# Mutations in a minibinder against a Euzebya protein

The target is a carboxypeptidase regulatory-like domain-containing protein from Euzebya, possibly a single domain of it.

Target sequence: MKDLTDDQLLAVLGEALRLSEPVPDAVRDMARGALAWRTIDAELAAITSDSAVEGLVGVRGTAVARTVLFTAGEVEVELTVASTTTDAEGRSRLTLSGQVVPEARVSVRIQHREGETLVTSDEFGAFAAVDVPRGPARVLLDLPDGPVVTEAVTL

Starting binder, the first template: MTREEIIEIILEEFPWDLWIIKFLIQEIEKTEDEEEKEFLKKNLKKNIKLFMKGVRKELKKRQ

Predicted starting complex, target first:
């Protein structure tokens, strides 16, 4: 399938905005006081490695943990799908673990189709999030040198 | 893949992006301070670029 042009995507965005639900009050409140206002200043962390794309396959299911690396300048973010469970409705629920380098204790927002999951990294830059849905996700980190937002990755 | 199918994917998988973009458009419309409005417009452009990147990756995955 050929890639859509920017103009085609903008047209589709316009239609989707007209069809979409109103902004939930919780999202509006978060956006007013929060990191959404900092996206213009955020540095983009591009995917530099993704074990699912590289075709790495473990022996007999032992290599099921997908790891994605993102890089923005000197900052690296590692995101690992640590486990997958199934809820009562049959939907996949992911547990993610992550690492930011250089190490820092920071707020981490994992944005996904159900909203966002807010966690805090430890002093070594490690973080974890539970109950994350499959689908596109972004990670936003409020680092000391400025905010970083990752490319969307489909988990 | 049809245009309608792409819109459905966006509505289902990218509601966060749509909400943030919609919020920014609404704030721009009601803001009267030109410096604040320009900051909001730059933020909106960045979020639209992230949206387009994310959608392209999602559609490529579904090929």
């Amino acid at each position: 399938m050929k890639d859509l042009t920017d103009d085609q995507l903008l047209a589709v965005l316009g239609e989707a905005l007209r069809l979409s639900e109103p902004v939930p009050d919780a999202v509006r409140d978060m956006a007013r006081g929060a990191l959404a206002w900092r996206t213009i200043d955020a540095e983009l962390a591009a995917i530099t490695s993704d074990s699912a794309v590289e075709g790495l396959v473990g022996v007999r299911g032992t290599a099921v943990a997908r790891t994605v690396l993102f890089t923005a300048g000197e900052v690296e973010v590692e995101l690992t799908v640590a486990s997958t469970t199934t809820d009562a409705e049959g939907r996949s629920r992911l547990t993610l673990s992550g690492q930011v380098v250089p190490e820092a204790r920071v707020s981490v927002r994992i944005q996904h189709r159900e909203g966002e999951t807010l966690v805090t990294s430890d002093e070594f830059g490690a973080f974890a999030a539970v109950d994350v849905p499959r689908g596109p996700a972004r990670v936003l980190l409020d680092l000391p040198d400025g905010p970083v937002v990752t490319e969307a990755v489909t988990l | 893949m049809t245009r309608e199918e792409i819109i459905e994917i966006i509505l289902e998988e990218f509601p966060w992006d749509l909400w943030i973009i919609k919020f920014l458009i609404q704030e721009i419309e009601k803001t009267e301070d030109e410096e604040e409005k320009e900051f909001l417009k730059k933020n909106l452009k960045k979020n639209i670029k992230l949206f387009m990147k994310g959608v392209r990756k999602e559609l490529k995955k579904r090929q």

All structures and binding outcomes here are computed, and none has been measured in an assay.

## Trial 1: P15T and D17Y

In the binder's first helix, P15 and D17 only graze target R113 and R138, respectively. The mutations are predicted to leave binding about the same and are not kept. T15 and binder W19 now rest against target P136, and Y17 against target A152, but these contacts apparently add little.

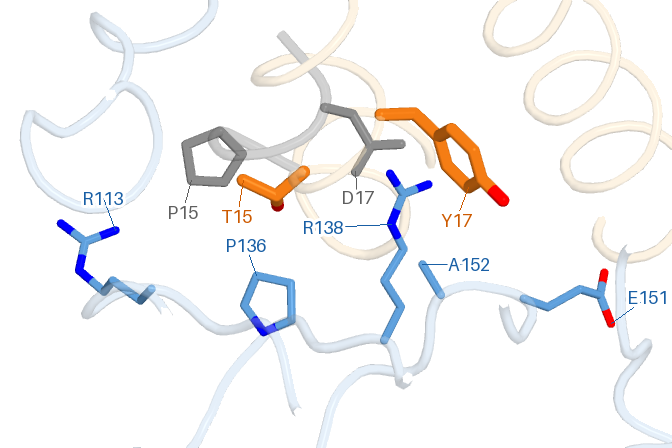
P15T and D17Y, with old side chains in gray, new ones in orange, and target R113, P136, R138, E151 and A152 in blue. Here and below, any dashes link polar atoms that lie close in one sampled model; the discussion ignores those that don't recur across predictions.

## Trial 2: E13R and K42I

Neither E13 in the first helix nor K42 in the second makes lasting contact with the target. Predicted binding hardly changes, and the template stands. R13 and I42 also stay out of contact, which probably explains why the altered charges matter little.

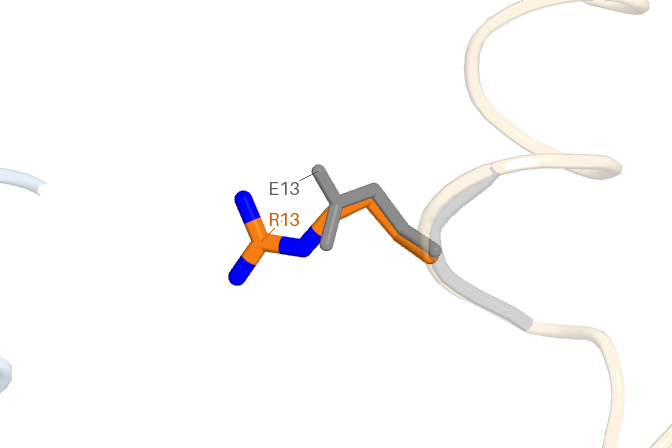
E13R, with the old binder overlaid on the new pose and no target residue near enough to draw.

## Trial 3: L11N and E27S

In the first helix, L11 lies against target A16, L19 and S20, while E27 forms a salt bridge with target R32. The pair is predicted to weaken binding greatly and is discarded. No reliable complex emerges. Putting a polar amide on a largely nonpolar patch is a plausible cause, as is losing the salt bridge.

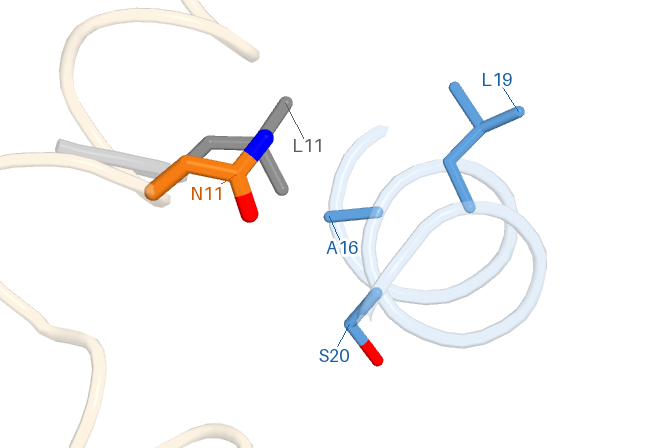
L11N with target A16, L19 and S20.

## Trial 4: E12I and W19Y

Both positions are in the first helix, where E12 has no steady partner and W19 covers target V23, P24 and V27. Modelled binding is essentially unchanged, so neither mutation is kept. I12 brushes target R113, and Y19 retains the tryptophan's partners, suggesting that another aromatic ring can serve here.

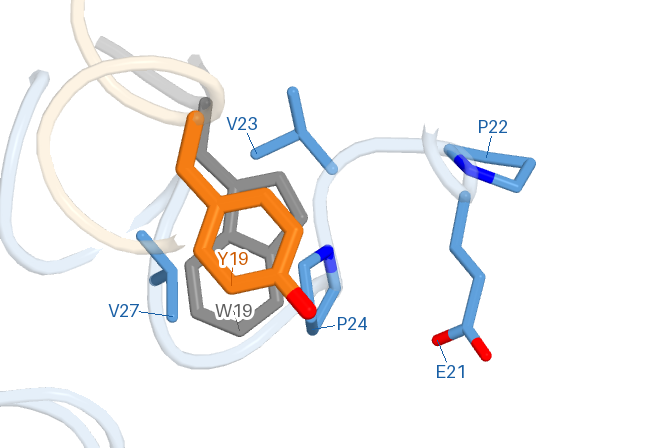
W19Y with target E21, P22, V23, P24 and V27.

## Trial 5: T31E, F51W and M52K

T31 sits in a binder loop, out of contact. In the second helix, F51 touches target L13, and M52 touches target D6, L9 and L10. The set is predicted to leave binding much as it was and is not adopted. E31 remains free, W51 spans target L9 and L13, and K52 forms a salt bridge with target D6. Lost contacts, with target L10 and between binder V55 and target L9, may offset these gains.

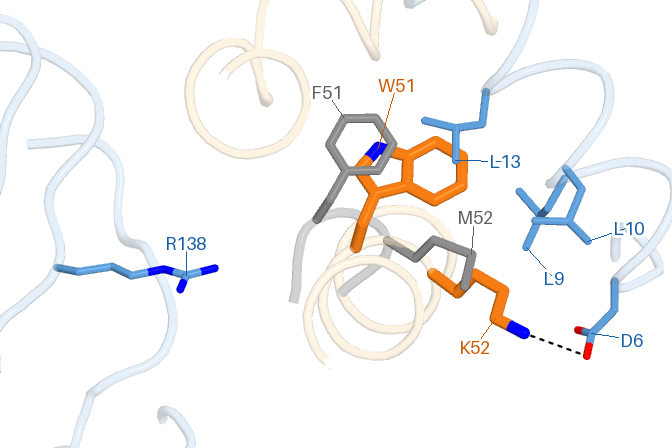
F51W and M52K with target D6, L9, L10, L13 and R138.

## Trial 6: E13P, I20V and K53E

In the first helix, E13 has no steady partner and I20 skims target V27, M30 and A31. In the second, K53 leans on target L44. Binding is predicted to weaken sharply, and the template is retained. The binder cannot be placed with confidence. Proline may distort the helix, or E53 may be repelled by the acidic target, but neither effect is isolated.

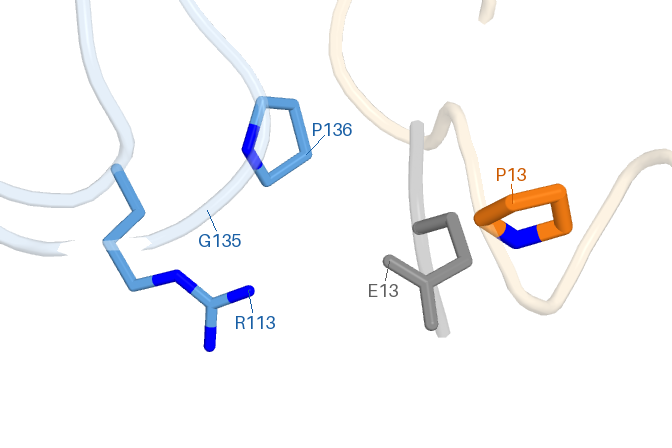
E13P with target R113, G135 and P136.

## Trial 7: R3L, L18Y and Q63M

In the first helix, R3 touches target V12, and L18 nestles against target A16, L17 and S20. Terminal Q63 hydrogen-bonds to the backbone of target M1. Together the mutations are predicted to weaken binding greatly, and all are dropped. With no dependable model of the complex, the cause is uncertain, though tyrosine may be too bulky for the leucine's site.

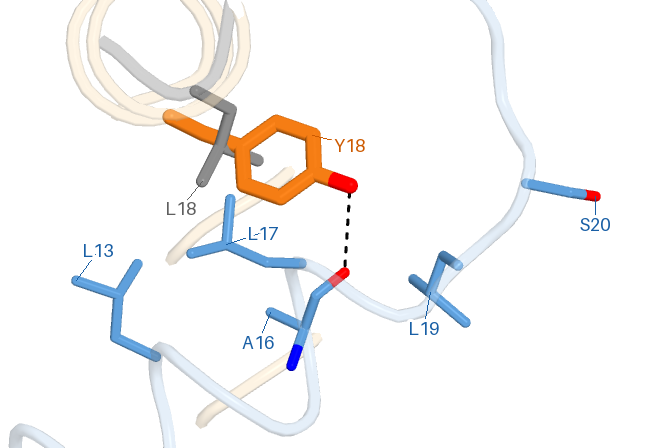
L18Y with target L13, A16, L17, L19 and S20.

## Trial 8: F23L, Q26R and Q63I

In the first helix, F23 covers target R28, A31 and R32, and Q26 hydrogen-bonds to that same R28. Q63 bonds to the backbone of target M1. Predicted binding stays level, so the template is unchanged. L23 meets target V23 and R28, while R26 and I63 make little or no contact and binder E27 loses its salt bridge. New hydrogen bonds from binder N43 and N47 to target T39 may compensate.

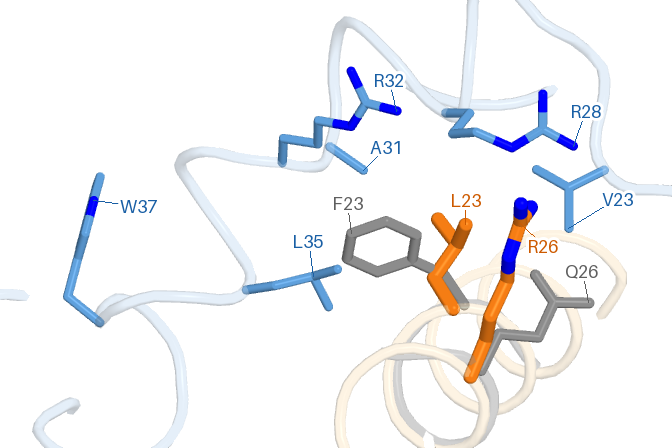
F23L and Q26R with target V23, R28, A31 and R32.

## Trial 9: R3M and N43T

R3 contacts target V12, and N43, in the second helix, contacts target I40. The mutations have no clear effect on computed binding and are left behind. M3 reaches target Q8 as well as V12, whereas T43 scarcely meets target I40, so small gains and losses may cancel.

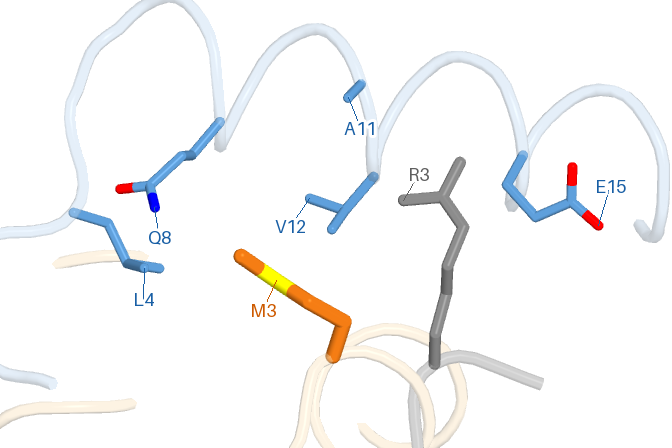
R3M with target L4, Q8, A11, V12 and E15.

## Trial 10: R3I, W16L and W19I

Along the first helix, R3 touches target V12, W16 touches target V27, M30 and Q111, and W19 touches target V23, P24 and V27. The combination is predicted to weaken binding and is rejected. I3 keeps its partner, and L16 shifts toward target Q111, H112 and P136 to R138. I19 holds only target V23, so reduced coverage of the target around P24 and V27 is a likely cost.

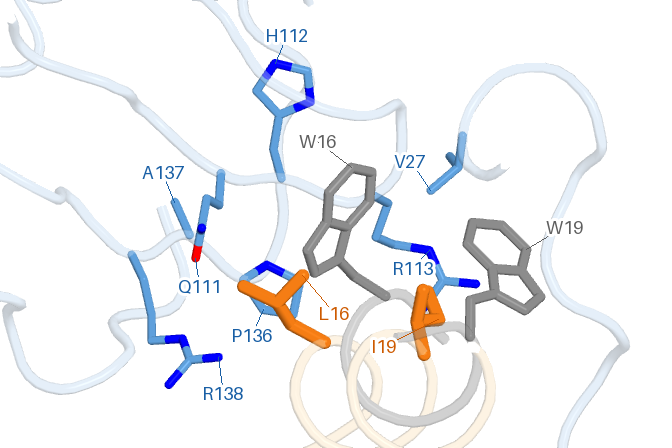
W16L and W19I with target V27, Q111, H112, P136 and R138.

## Trial 11: W16F, L50W and F51W

W16 lies against target V27, M30 and Q111. In the second helix, L50 meets target L44 and F51 meets target L13. These mutations are predicted to strengthen binding greatly, and the variant becomes the template.

F16 settles among target Q111, H112, P136, A137, R138 and A152. W50 spreads over target T39, A42, L44 and V149, and W51 adds target L9. Binder W19 also gains a hydrogen bond to target E21. Broader burial of aromatic surface probably underlies the gain. F51W brought no net benefit alongside other mutations in trial 5, which points toward positions 16 and 50 without isolating either.

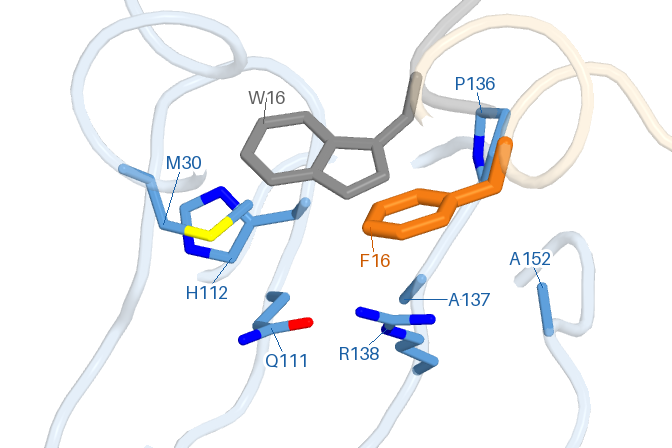
W16F with target M30, Q111, H112, P136, A137, R138 and A152.

## Trial 12: F16L, F39R and R56E

F16 occupies the patch around target P136. In the second helix, F39 touches target A36 and I40, while R56 pairs with target D6, hydrogen-bonds to the backbone of target L4 and rests on target L9. Predicted binding weakens, and the template stays. L16 loses target H112 and A152, while R39 bonds to the backbone of target L35. E56 puts a negative charge beside target D6. Both this repulsion and the reduced packing at position 16 could contribute.

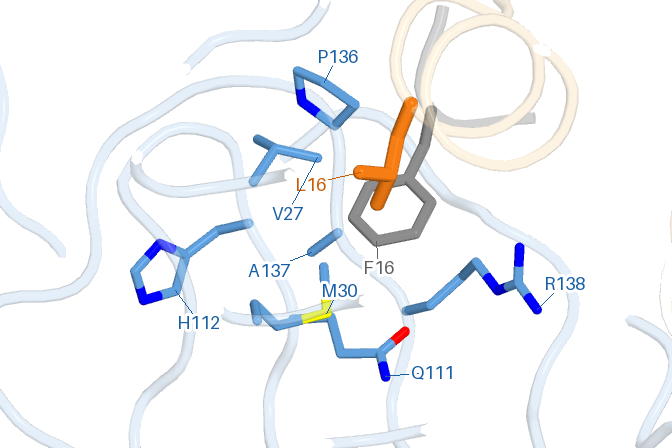
F16L with target Q111, H112, P136, A137 and R138.

## Trial 13: I20M and L59E

In this template, I20 touches target L35, and L59, late in the second helix, grazes target L4. The pair is predicted to weaken binding and is set aside. M20 moves to target A31, and E59 lies near target D3. Repulsion between the acids is a plausible reason, although the altered packing may also count.

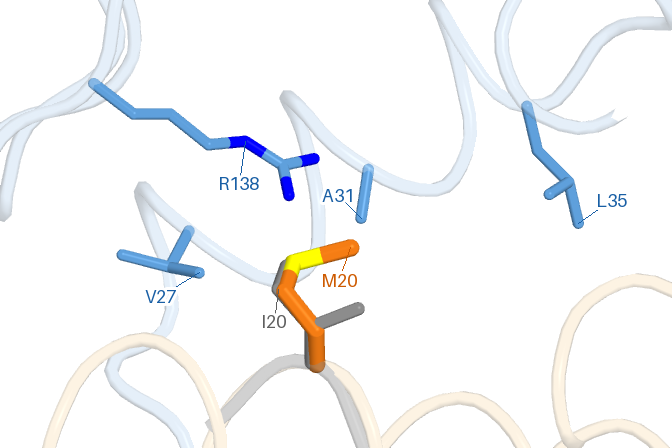
I20M with target V27, A31, L35 and R138.

## Trial 14: D17H and L18P

Within the first helix, D17 brushes target A152, and L18 sits against target A16 and L17. A large weakening of binding is predicted, so the template is kept. H17 finds no steady partner, and P18 only skims the leucine's site. Proline probably costs both nonpolar contact and a helical backbone hydrogen bond, though D17H may share responsibility.

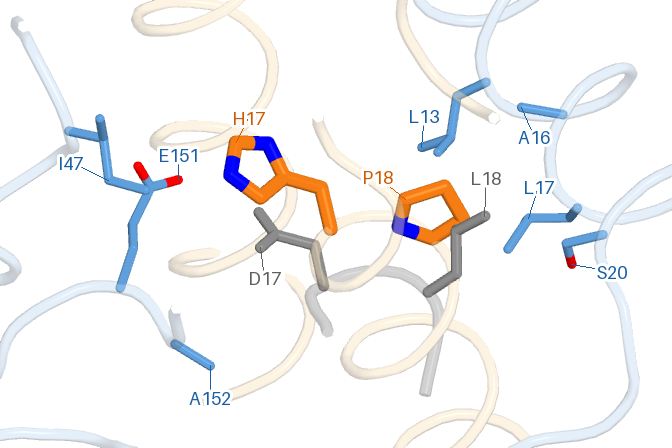
D17H and L18P with target A16, L17, S20, E151 and A152.

## Trial 15: R3F and N43L

Here R3 lightly touches target A11, V12 and E15, and N43 sits loosely by target L35, A36, T39 and I40. The mutations are predicted to strengthen binding, and both enter the template. F3 rests on target A11 and V12, and L43 on target I40 and D41. Binder E36 gains a salt bridge with target R38, while some other contacts lapse. Firmer nonpolar packing at either position, or both, may explain the gain.

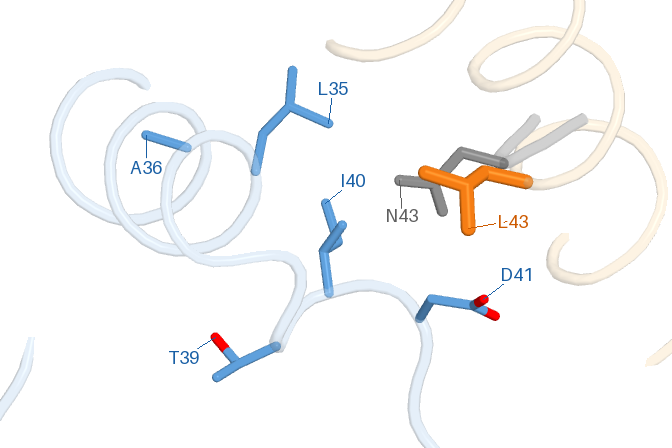
N43L with target L35, A36, T39, I40 and D41.

## Trial 16: F16G and L40I

F16 fills the patch formed by target Q111, H112, P136 to R138 and A152, while L40, in the second helix, touches target L35. Binding is predicted to weaken greatly, and neither mutation is retained. Binder I40 preserves its contact, but G16 hardly reaches even target P136. Removing the ring, together with glycine's poor helix propensity, is the likelier cause.

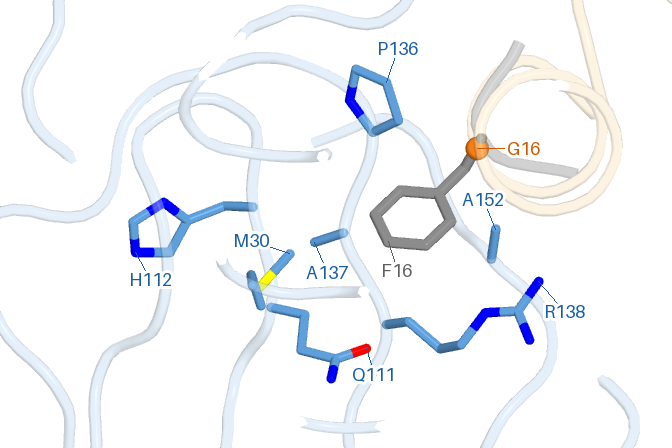
F16G with target Q111, H112, P136, A137, R138 and A152.

## Trial 17: M52K and K57R

In the second helix, M52 lies against target D6, L9 and L10, and K57 forms a salt bridge with target E151. The pair is predicted to strengthen binding and is carried forward. K52 makes a salt bridge with target D6 while still touching target L9, and R57 maintains the bridge to target E151. Better charge pairing is a reasonable inference. However, the same K52 bridge brought no net gain in trial 5, so the benefit may depend on R57 or on the surrounding mutations.

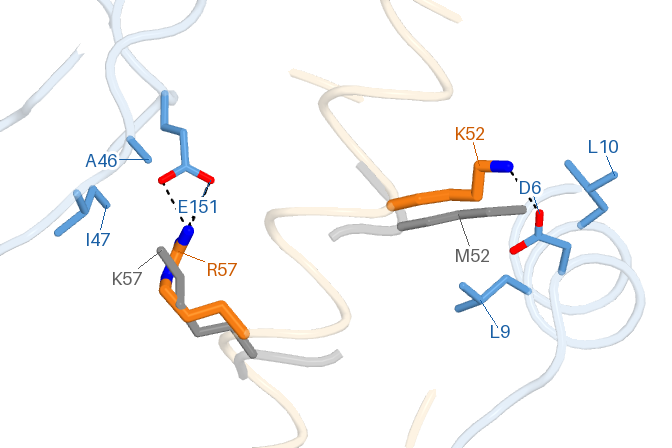
M52K and K57R with target D6, L9, L10 and E151.

## The resulting design

The best design carries R3F, W16F, N43L, L50W, F51W, M52K and K57R. It is predicted to bind far more strongly than the starting binder, and its interface is modelled with confidence.

Final sequence: MTFEEIIEIILEEFPFDLWIIKFLIQEIEKTEDEEEKEFLKKLLKKNIKWWKKGVRRELKKRQ

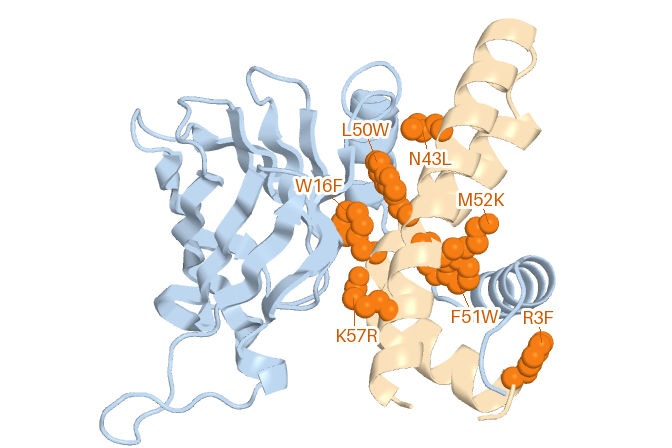
The whole final complex, with the target in pale blue, the binder in pale orange and side chains that differ from the start as orange spheres.

## What the predictions favor against this target

The predictions favor a broad nonpolar face spread across both binder helices. On the first, F3, I6, I10, L11, L18 and I21 follow the target from L4 to S20. Position 16 does best with phenylalanine against the patch around target P136, and position 19 accepts tryptophan or tyrosine beside target P24 and V27. On the second helix, the favored design places L43 against target I40, W50 over target L44 and V149, and W51 on target L9 and L13. Because the mutations come in groups, these individual preferences remain inferences.

Polar contacts complete the modelled interface. Basic side chains at binder positions 52, 56 and 57 suit target D6 and E151, binder E27 pairs with target R32, and binder K22 hydrogen-bonds to the target backbone at L17, S20 and E21.

The predictions disfavor variants with proline at binder position 13 or 18, tyrosine at 18, asparagine at 11, leucine or glycine at 16, or isoleucine at 19. They likewise argue against glutamate at 53, 56 or 59, where the second helix approaches acidic parts of the target.